Q: What surface does this minibinder cover on its target, the DUF732 domain-containing protein from Mycobacterium?

Target sequence: MSAGIGHGKALSPSALIATSLTGLVWLAPTAHADPDPISVGAYLHTLNVLHVPYDNPGRIVDIGNNVCQQARGGTDFDTIYPTVASNGYASAQAGQIMGAAVGTFCPDMEVAFDRWTNS

Starting binder, 82 residues: SPARNEALLEILGEIMEKSPASKVAFALIAFVLRLQQGPPDNPEEVRREISEAFASLKRVAEEEGNDALAAGIERVRDVYLA

Predicted starting complex, target first:
Amino acid sequence: MSAGIGHGKALSPSALIATSLTGLVWLAPTAHADPDPISVGAYLHTLNVLHVPYDNPGRIVDIGNNVCQQARGGTDFDTIYPTVASNGYASAQAGQIMGAAVGTFCPDMEVAFDRWTNS
Amino acid sequence: SPARNEALLEILGEIMEKSPASKVAFALIAFVLRLQQGPPDNPEEVRREISEAFASLKRVAEEEGNDALAAGIERVRDVYLA
Repeated sequence: MSAGIGHGKALSPSALIATSLTGLVWLAPTAHADPDPISVGAYLHTLNVLHVPYDNPGRIVDIGNNVCQQARGGTDFDTIYPTVASNGYASAQAGQIMGAAVGTFCPDMEVAFDRWTNS
Repeated sequence: SPARNEALLEILGEIMEKSPASKVAFALIAFVLRLQQGPPDNPEEVRREISEAFASLKRVAEEEGNDALAAGIERVRDVYLA
């Protein structure tokens, strides 16, 4: 059962999936594979719809991948957020990039991201 | 479905034009893109959980005083769960 606010034991569907794959999760974090082309397409399309500018598609993909690598490595989103902004993006744009990256490149980090938004 | 995904992204674009940026808006983006990966084989088993997730995002938007974002979240939910 997914936890609502105030429940300590019930988890979201995403957290339940991660728990059931504990052995595979250990392997997955150590395999730092590049995002697949479908995820890249979805990520860039989302940024286009949201009018987030980029002059180099490869660079903005690298920025999104770095969001996910840092998050999977345990870096707090409060720390990740300004690293995206330091690439020349406004605060809102950095957040949109981070949300798009989490939703496409590292959906396994969605539960942690949701917690950050509620903090 | 591709058509639903396009509609959801178009609605997200409209929401972002009208709403001040917030952590909730970023979470909404991530959640919609997560949903594009599709529910399990039996989406009725997780329909309640999906609805609760949208309700949680809406509640936080309301607590921030962002009624436009709260209404947008409801619209996204209705398109997804239709």

A: It covers a mostly helical face. From the binder's first helix, L9 rests on target H45 and V49, and M16 on L50 and Q96. The second helix lays F26, I29, A30 and L33 across a target stretch rich in small residues, including G95, G99, A100 and G103. Binder K23 and A27 meet target T117, while binder R34 forms a salt bridge with target E110. All structures here are computed rather than measured, as is every verdict on binding.

Q: Would A53R be a step backward for this binder?

A: No, it is predicted to be a large step forward. In the binder's third helix, A53 makes no lasting contact with the target. The long, positive arginine forms salt bridges with target E110 and D114 and leans against the latter. The binder also shifts, and its F26 meets target Y81, so the gain may reflect charge pairing, repositioning or both. A53R enters the working design.

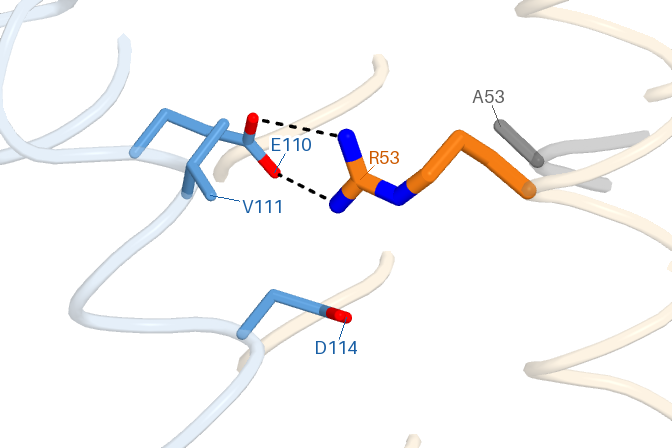
A53R beside target E110, V111 and D114, with the old side chain gray, the new one orange and target residues blue. Dashes in these pictures mark polar contacts in a single prediction; only those that persist from model to model count as bonds in the text.

Q: Does V60R tend to improve or spoil binding?

A: It improves predicted binding. Binder V60, also in the third helix, only grazes target N118. Arginine lies against that residue, hydrogen bonds to it and to T117, including the T117 backbone, and forms a salt bridge with D114. A polar side chain seems to suit this polar patch better than valine does. The working design now carries A53R+V60R.

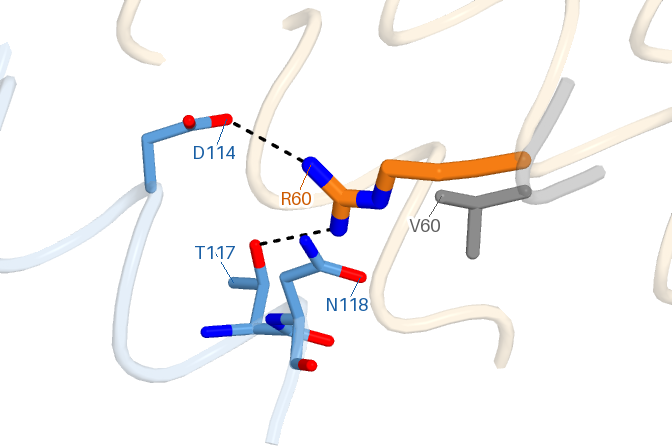
V60R with target D114, T117 and N118.

Q: Is the L9F variant worse at binding than the working design?

A: No, they are comparable in the predictions. Leucine in the first helix sits against target H45 and V49. Phenylalanine keeps those neighbors and also reaches T46, but the larger hydrophobic group brings no evident advantage. L9 stays.

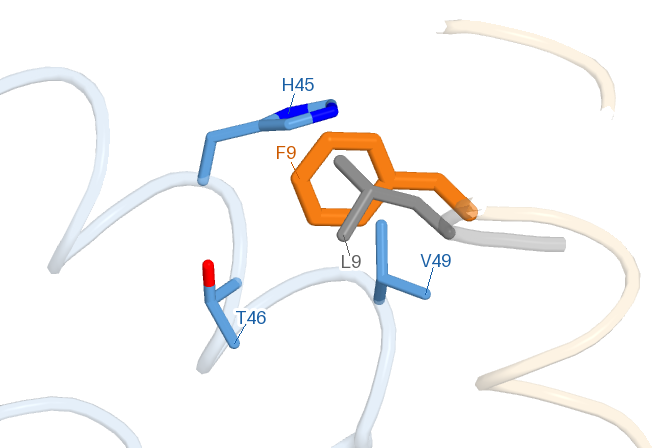
L9F with target H45, T46 and V49.

Q: Is the F26R variant a stronger binder than the working design?

A: No, it is modelled as equivalent. In the second helix, F26 covers target Y81, A92, G95, Q96 and F113. Arginine retains G95 and F113 and trades the rest for W116 and T117, while binder K23 loses W116. Its long side chain may make up for the ring by covering different ground. F26 is retained.

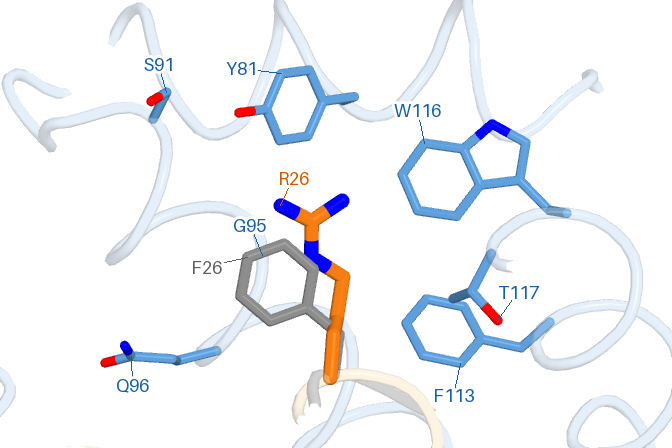
F26R with target Y81, G95, Q96, F113, W116 and T117.

Q: Would A30Q set the binder back?

A: No, the prediction is more like standing still. Binder A30 faces target G99, V102 and F113 from the middle of the second helix, and glutamine adds E110. Elsewhere, contacts are exchanged: among other changes, binder K23 gains a hydrogen bond to target S119, while the backbone of binder P20 loses one to target Q96. The interface appears to absorb the extra bulk without profit, so A30 remains.

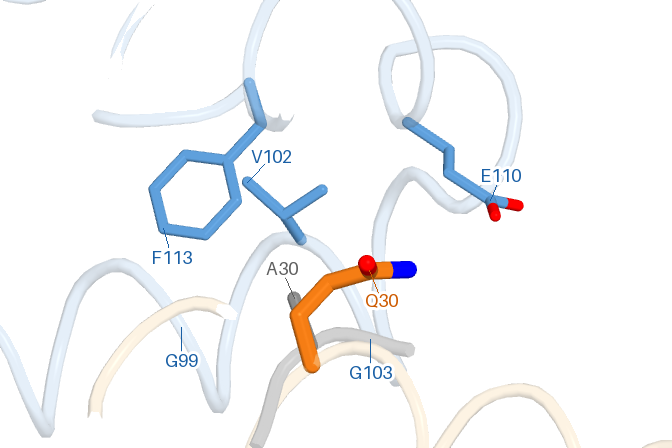
A30Q with target G99, V102, E110 and F113.

Q: Does R60P help binding or spoil it?

A: It spoils predicted binding badly. Proline gives up arginine's salt bridge to target D114 and its hydrogen bonds to T117 and N118, leaving only a faint touch on N118. It also lacks a backbone amide hydrogen and probably disturbs the third helix. New contacts elsewhere, such as binder I29 against target A100, do not compensate. R60 stays.

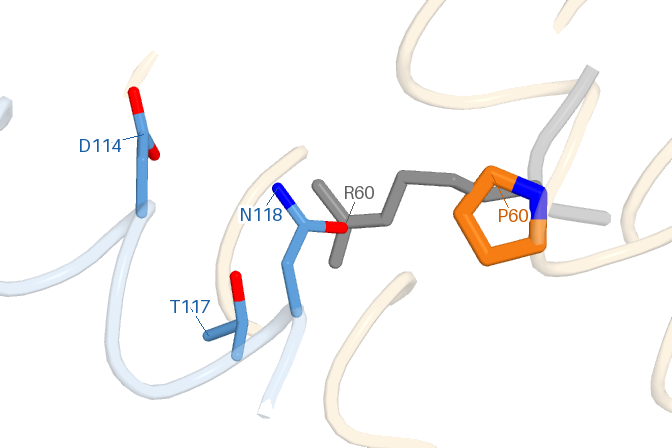
R60P with target D114, T117 and N118.

Q: Does the L33F variant bind less well than the working design?

A: Yes, its computed binding is worse. Binder L33, in the second helix, nestles among target T46, A100, G103 and T104. Phenylalanine loses A100 and keeps the others. That modest change does not settle the cause, but the large, rigid ring may fit this spot poorly. Leucine is kept.

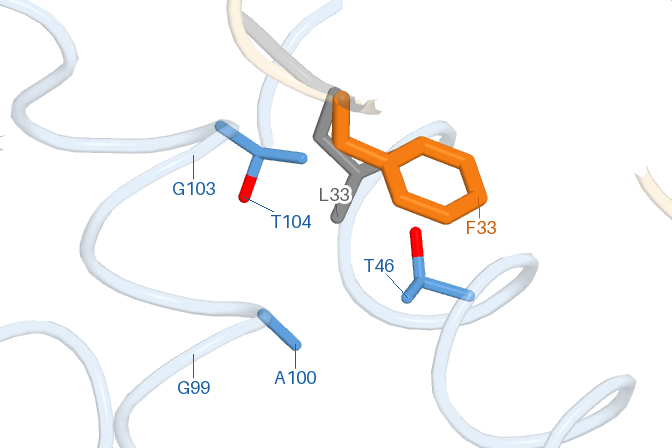
L33F with target T46, A100, G103 and T104.

Q: Does R53E make a stronger binder than the working design?

A: No, the two are predicted to be equivalent. Reversing the charge at this third-helix position removes the salt bridges to target E110 and D114, and glutamate finds no stable partner. Meanwhile, binder F26 gains target W116, and binder F31 exchanges its packing against E110 for a backbone hydrogen bond.

The contacts do not explain why this costs so little after the large gain from A53R. Binder R60, absent in that earlier round, may now secure this region well enough. The working design keeps R53.

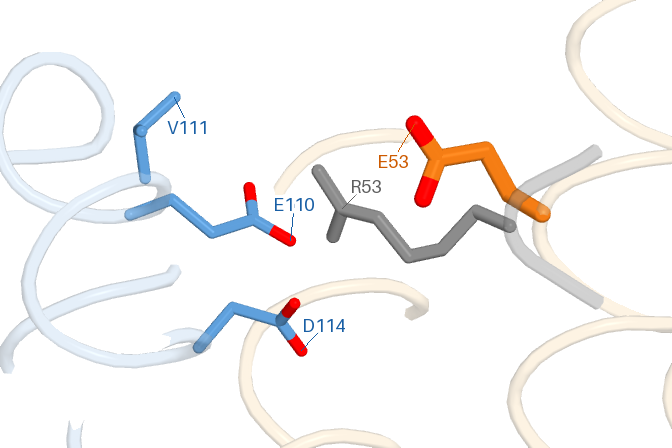
R53E with target E110, V111 and D114.

Q: Would L12P be a step backward?

A: Yes, modelled binding worsens. Leucine and proline alike only skim target L50, so the likelier cause is proline distorting the binder's first helix. Its neighbors do rearrange: L9 trades target H45 for T46, M16 loses target L50, and P20 loses its backbone hydrogen bond to target Q96. A new hydrogen bond from binder E17 to target H51 does not rescue the variant, and L12 remains.

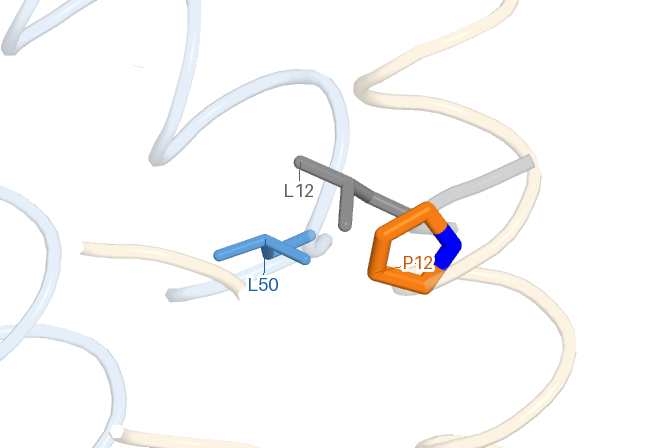
L12P with target L50.

Q: Does R60N tend to strengthen or weaken binding?

A: It seems to do neither in the predictions. Asparagine still hydrogen bonds to target N118 from the third helix, but lacks arginine's links to D114 and T117. Since valine and proline both fare worse than arginine and neither bonds to N118, that hydrogen bond may matter more than the positive charge. R60 is carried forward.

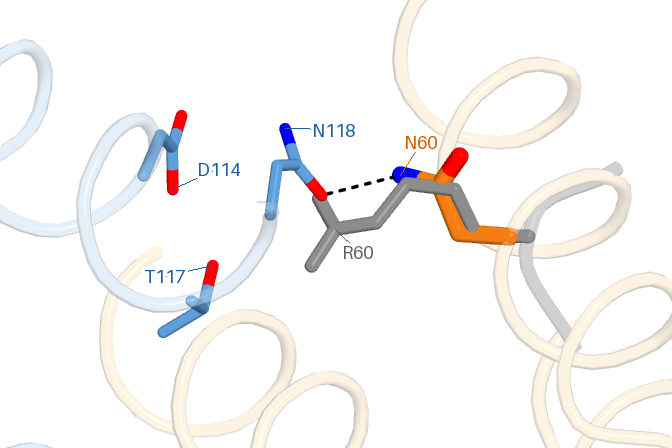
R60N with target D114, T117 and N118.

Q: Is the L33V variant a poorer binder than the working design?

A: No, their computed binding is comparable. Valine preserves this second-helix position's contacts with target T46, G103 and T104 but falls short of A100, and some contacts elsewhere lapse, including binder L9 with target H45. Losing A100 is therefore unlikely to explain the L33F result alone, which leaves bulk the more plausible reason. L33 stays.

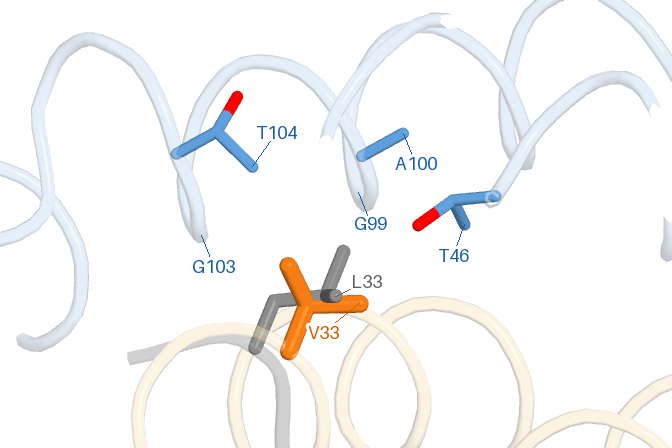
L33V with target T46, A100, G103 and T104.

Q: Does the L33H variant bind more strongly than the working design?

A: No, it is expected to bind about equally. Histidine also loses target A100, but stays against G103 and T104 and replaces leucine's nonpolar contact with T46 by a hydrogen bond. Among other adjustments, binder I29 picks up A100. A ring smaller and more polar than phenylalanine's is apparently acceptable beside these threonines. The mutation is not adopted.

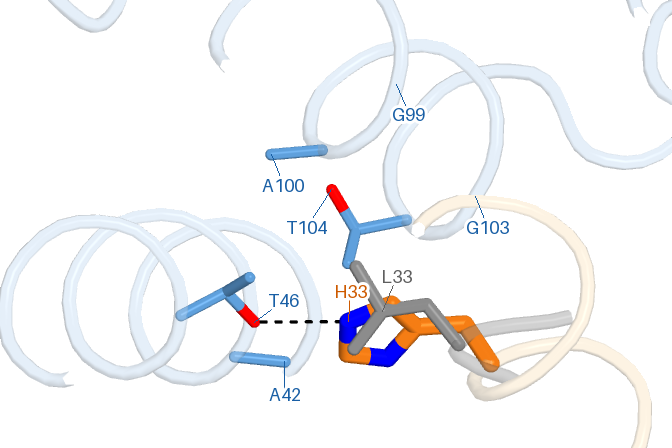
L33H with target T46, A100, G103 and T104.

Q: Would K23S lose ground for this binder?

A: No, predicted binding holds level. Early in the second helix, lysine stretches along target W116 and T117. Serine loses W116, but still touches T117 and hydrogen bonds to its backbone, which may be an even trade. K23 remains.

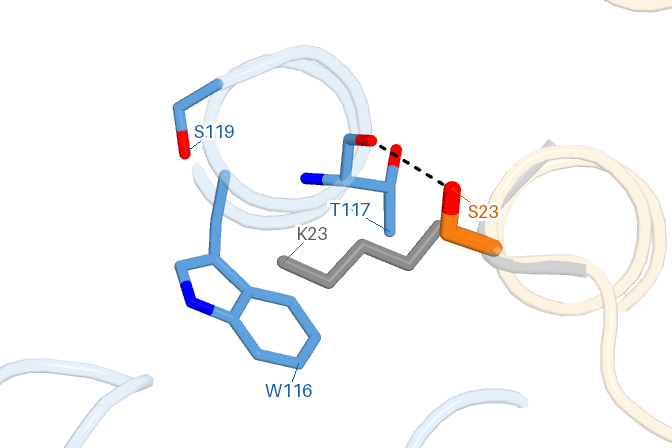
K23S with target W116, T117 and S119.

Q: And does K23T improve binding or spoil it?

A: Neither, according to the predictions. Like serine, threonine gives up lysine's contact with target W116, stays against T117 and bonds to its backbone. A short side chain with a hydroxyl seems to serve as well as the long, charged one. The working design is unchanged.

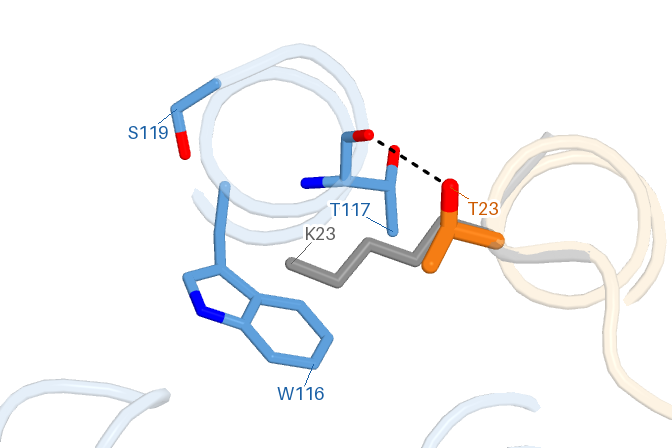
K23T with target W116, T117 and S119.

Q: Is the M16Y variant worse at binding than the working design?

A: No, they are modelled as comparable. Tyrosine lies against target L50 and Q96 from the first helix, as methionine does, although binder P20 loses its backbone hydrogen bond to Q96. Either a flexible chain or an aromatic ring can apparently cover this patch. M16 is kept.

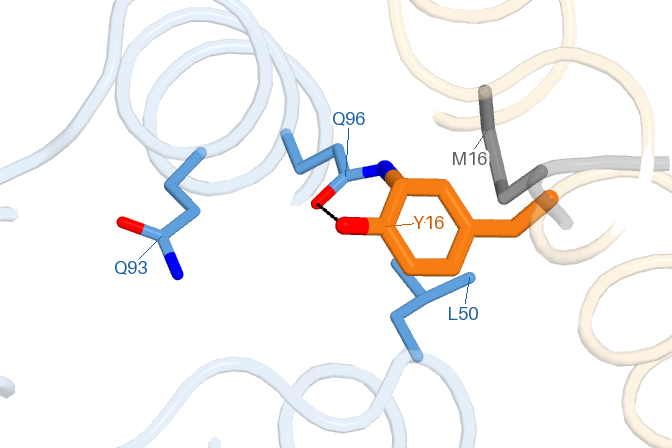
M16Y with target L50, Q93 and Q96.

Q: Is the R4T variant a stronger binder?

A: No, its predicted binding is equivalent. Near the start of the binder's first helix, neither arginine nor threonine engages the target consistently, which probably explains why length and charge make little difference. R4 stays.

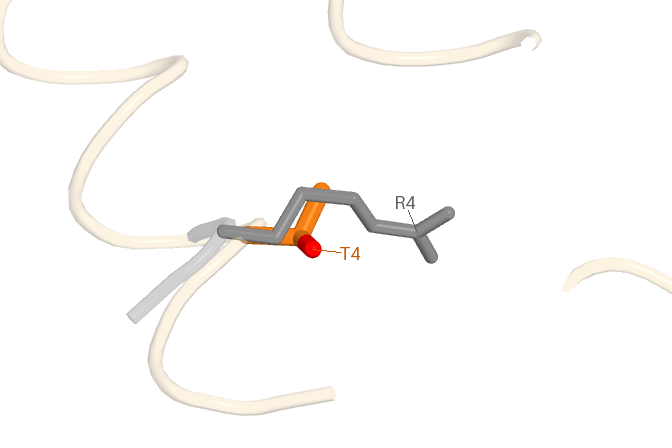
R4T, with no target residue near enough to be drawn.

Q: Would A21E be a step backward?

A: No, it is a predicted step forward. Binder A21 sits in the loop between the first two helices and just brushes target A92. Glutamate settles against A92 and hydrogen bonds to S91, while binder P20 loses its backbone bond to target Q96. The gain plausibly comes from the longer reach and a carboxylate well suited to accepting a hydrogen bond from serine. A21E joins the working design.

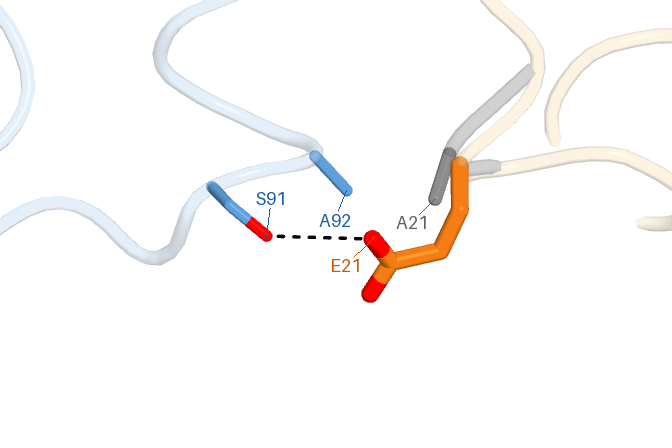
A21E with target S91 and A92.

Q: Does Q37T tend to improve or spoil binding?

A: It seems to do neither to computed binding. Late in the binder's second helix, glutamine has only glancing contact with target S39, G103 and T104, and the shorter threonine has none that persists. Those touches probably contribute little. Q37 is retained.

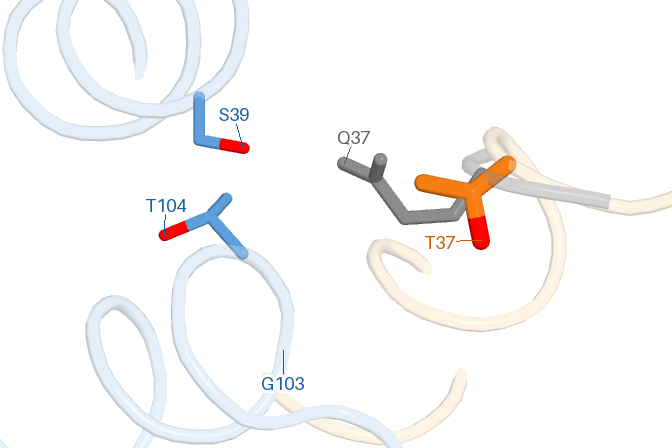
Q37T with target S39, G103 and T104.

Q: Which design comes out best overall?

A: The variant with A21E+A53R+V60R, which is predicted to bind far better than the start and has a confidently modelled interface.

Its sequence: SPARNEALLEILGEIMEKSPESKVAFALIAFVLRLQQGPPDNPEEVRREISERFASLKRRAEEEGNDALAAGIERVRDVYLA

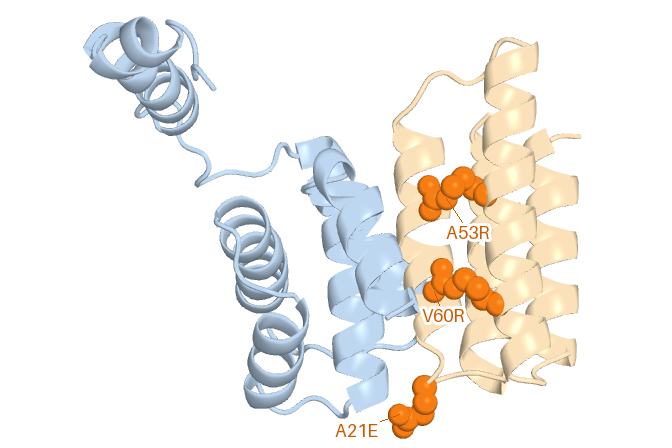
The whole final complex, with the target pale blue, the binder pale orange and the side chains of A21E+A53R+V60R as orange spheres.

Q: What does this target want from a binder?

A: The predictions favor a mostly nonpolar center with polar partners around it. Binder F26, I29, A30 and L33 cover the target's glycine-rich helix and its neighbors, supported by binder L9 and M16. Binder K23 and A27 rest on target T117, binder F31 and R34 engage target E110, and binder E6 hydrogen bonds to target H45. Positions 9, 16, 23, 26 and 30 tolerate the alternatives tried without benefiting, and position 33 accepts leucine, valine or histidine.

The predicted gains lie around that center: glutamate at binder position 21 for target S91, a hydrogen-bonding arginine or asparagine at 60 for target N118, and arginine at 53 facing target E110 and D114, though its salt bridges appear dispensable with R60 present. The predictions argue against phenylalanine at 33 and against proline at the helical positions 12 and, above all, 60.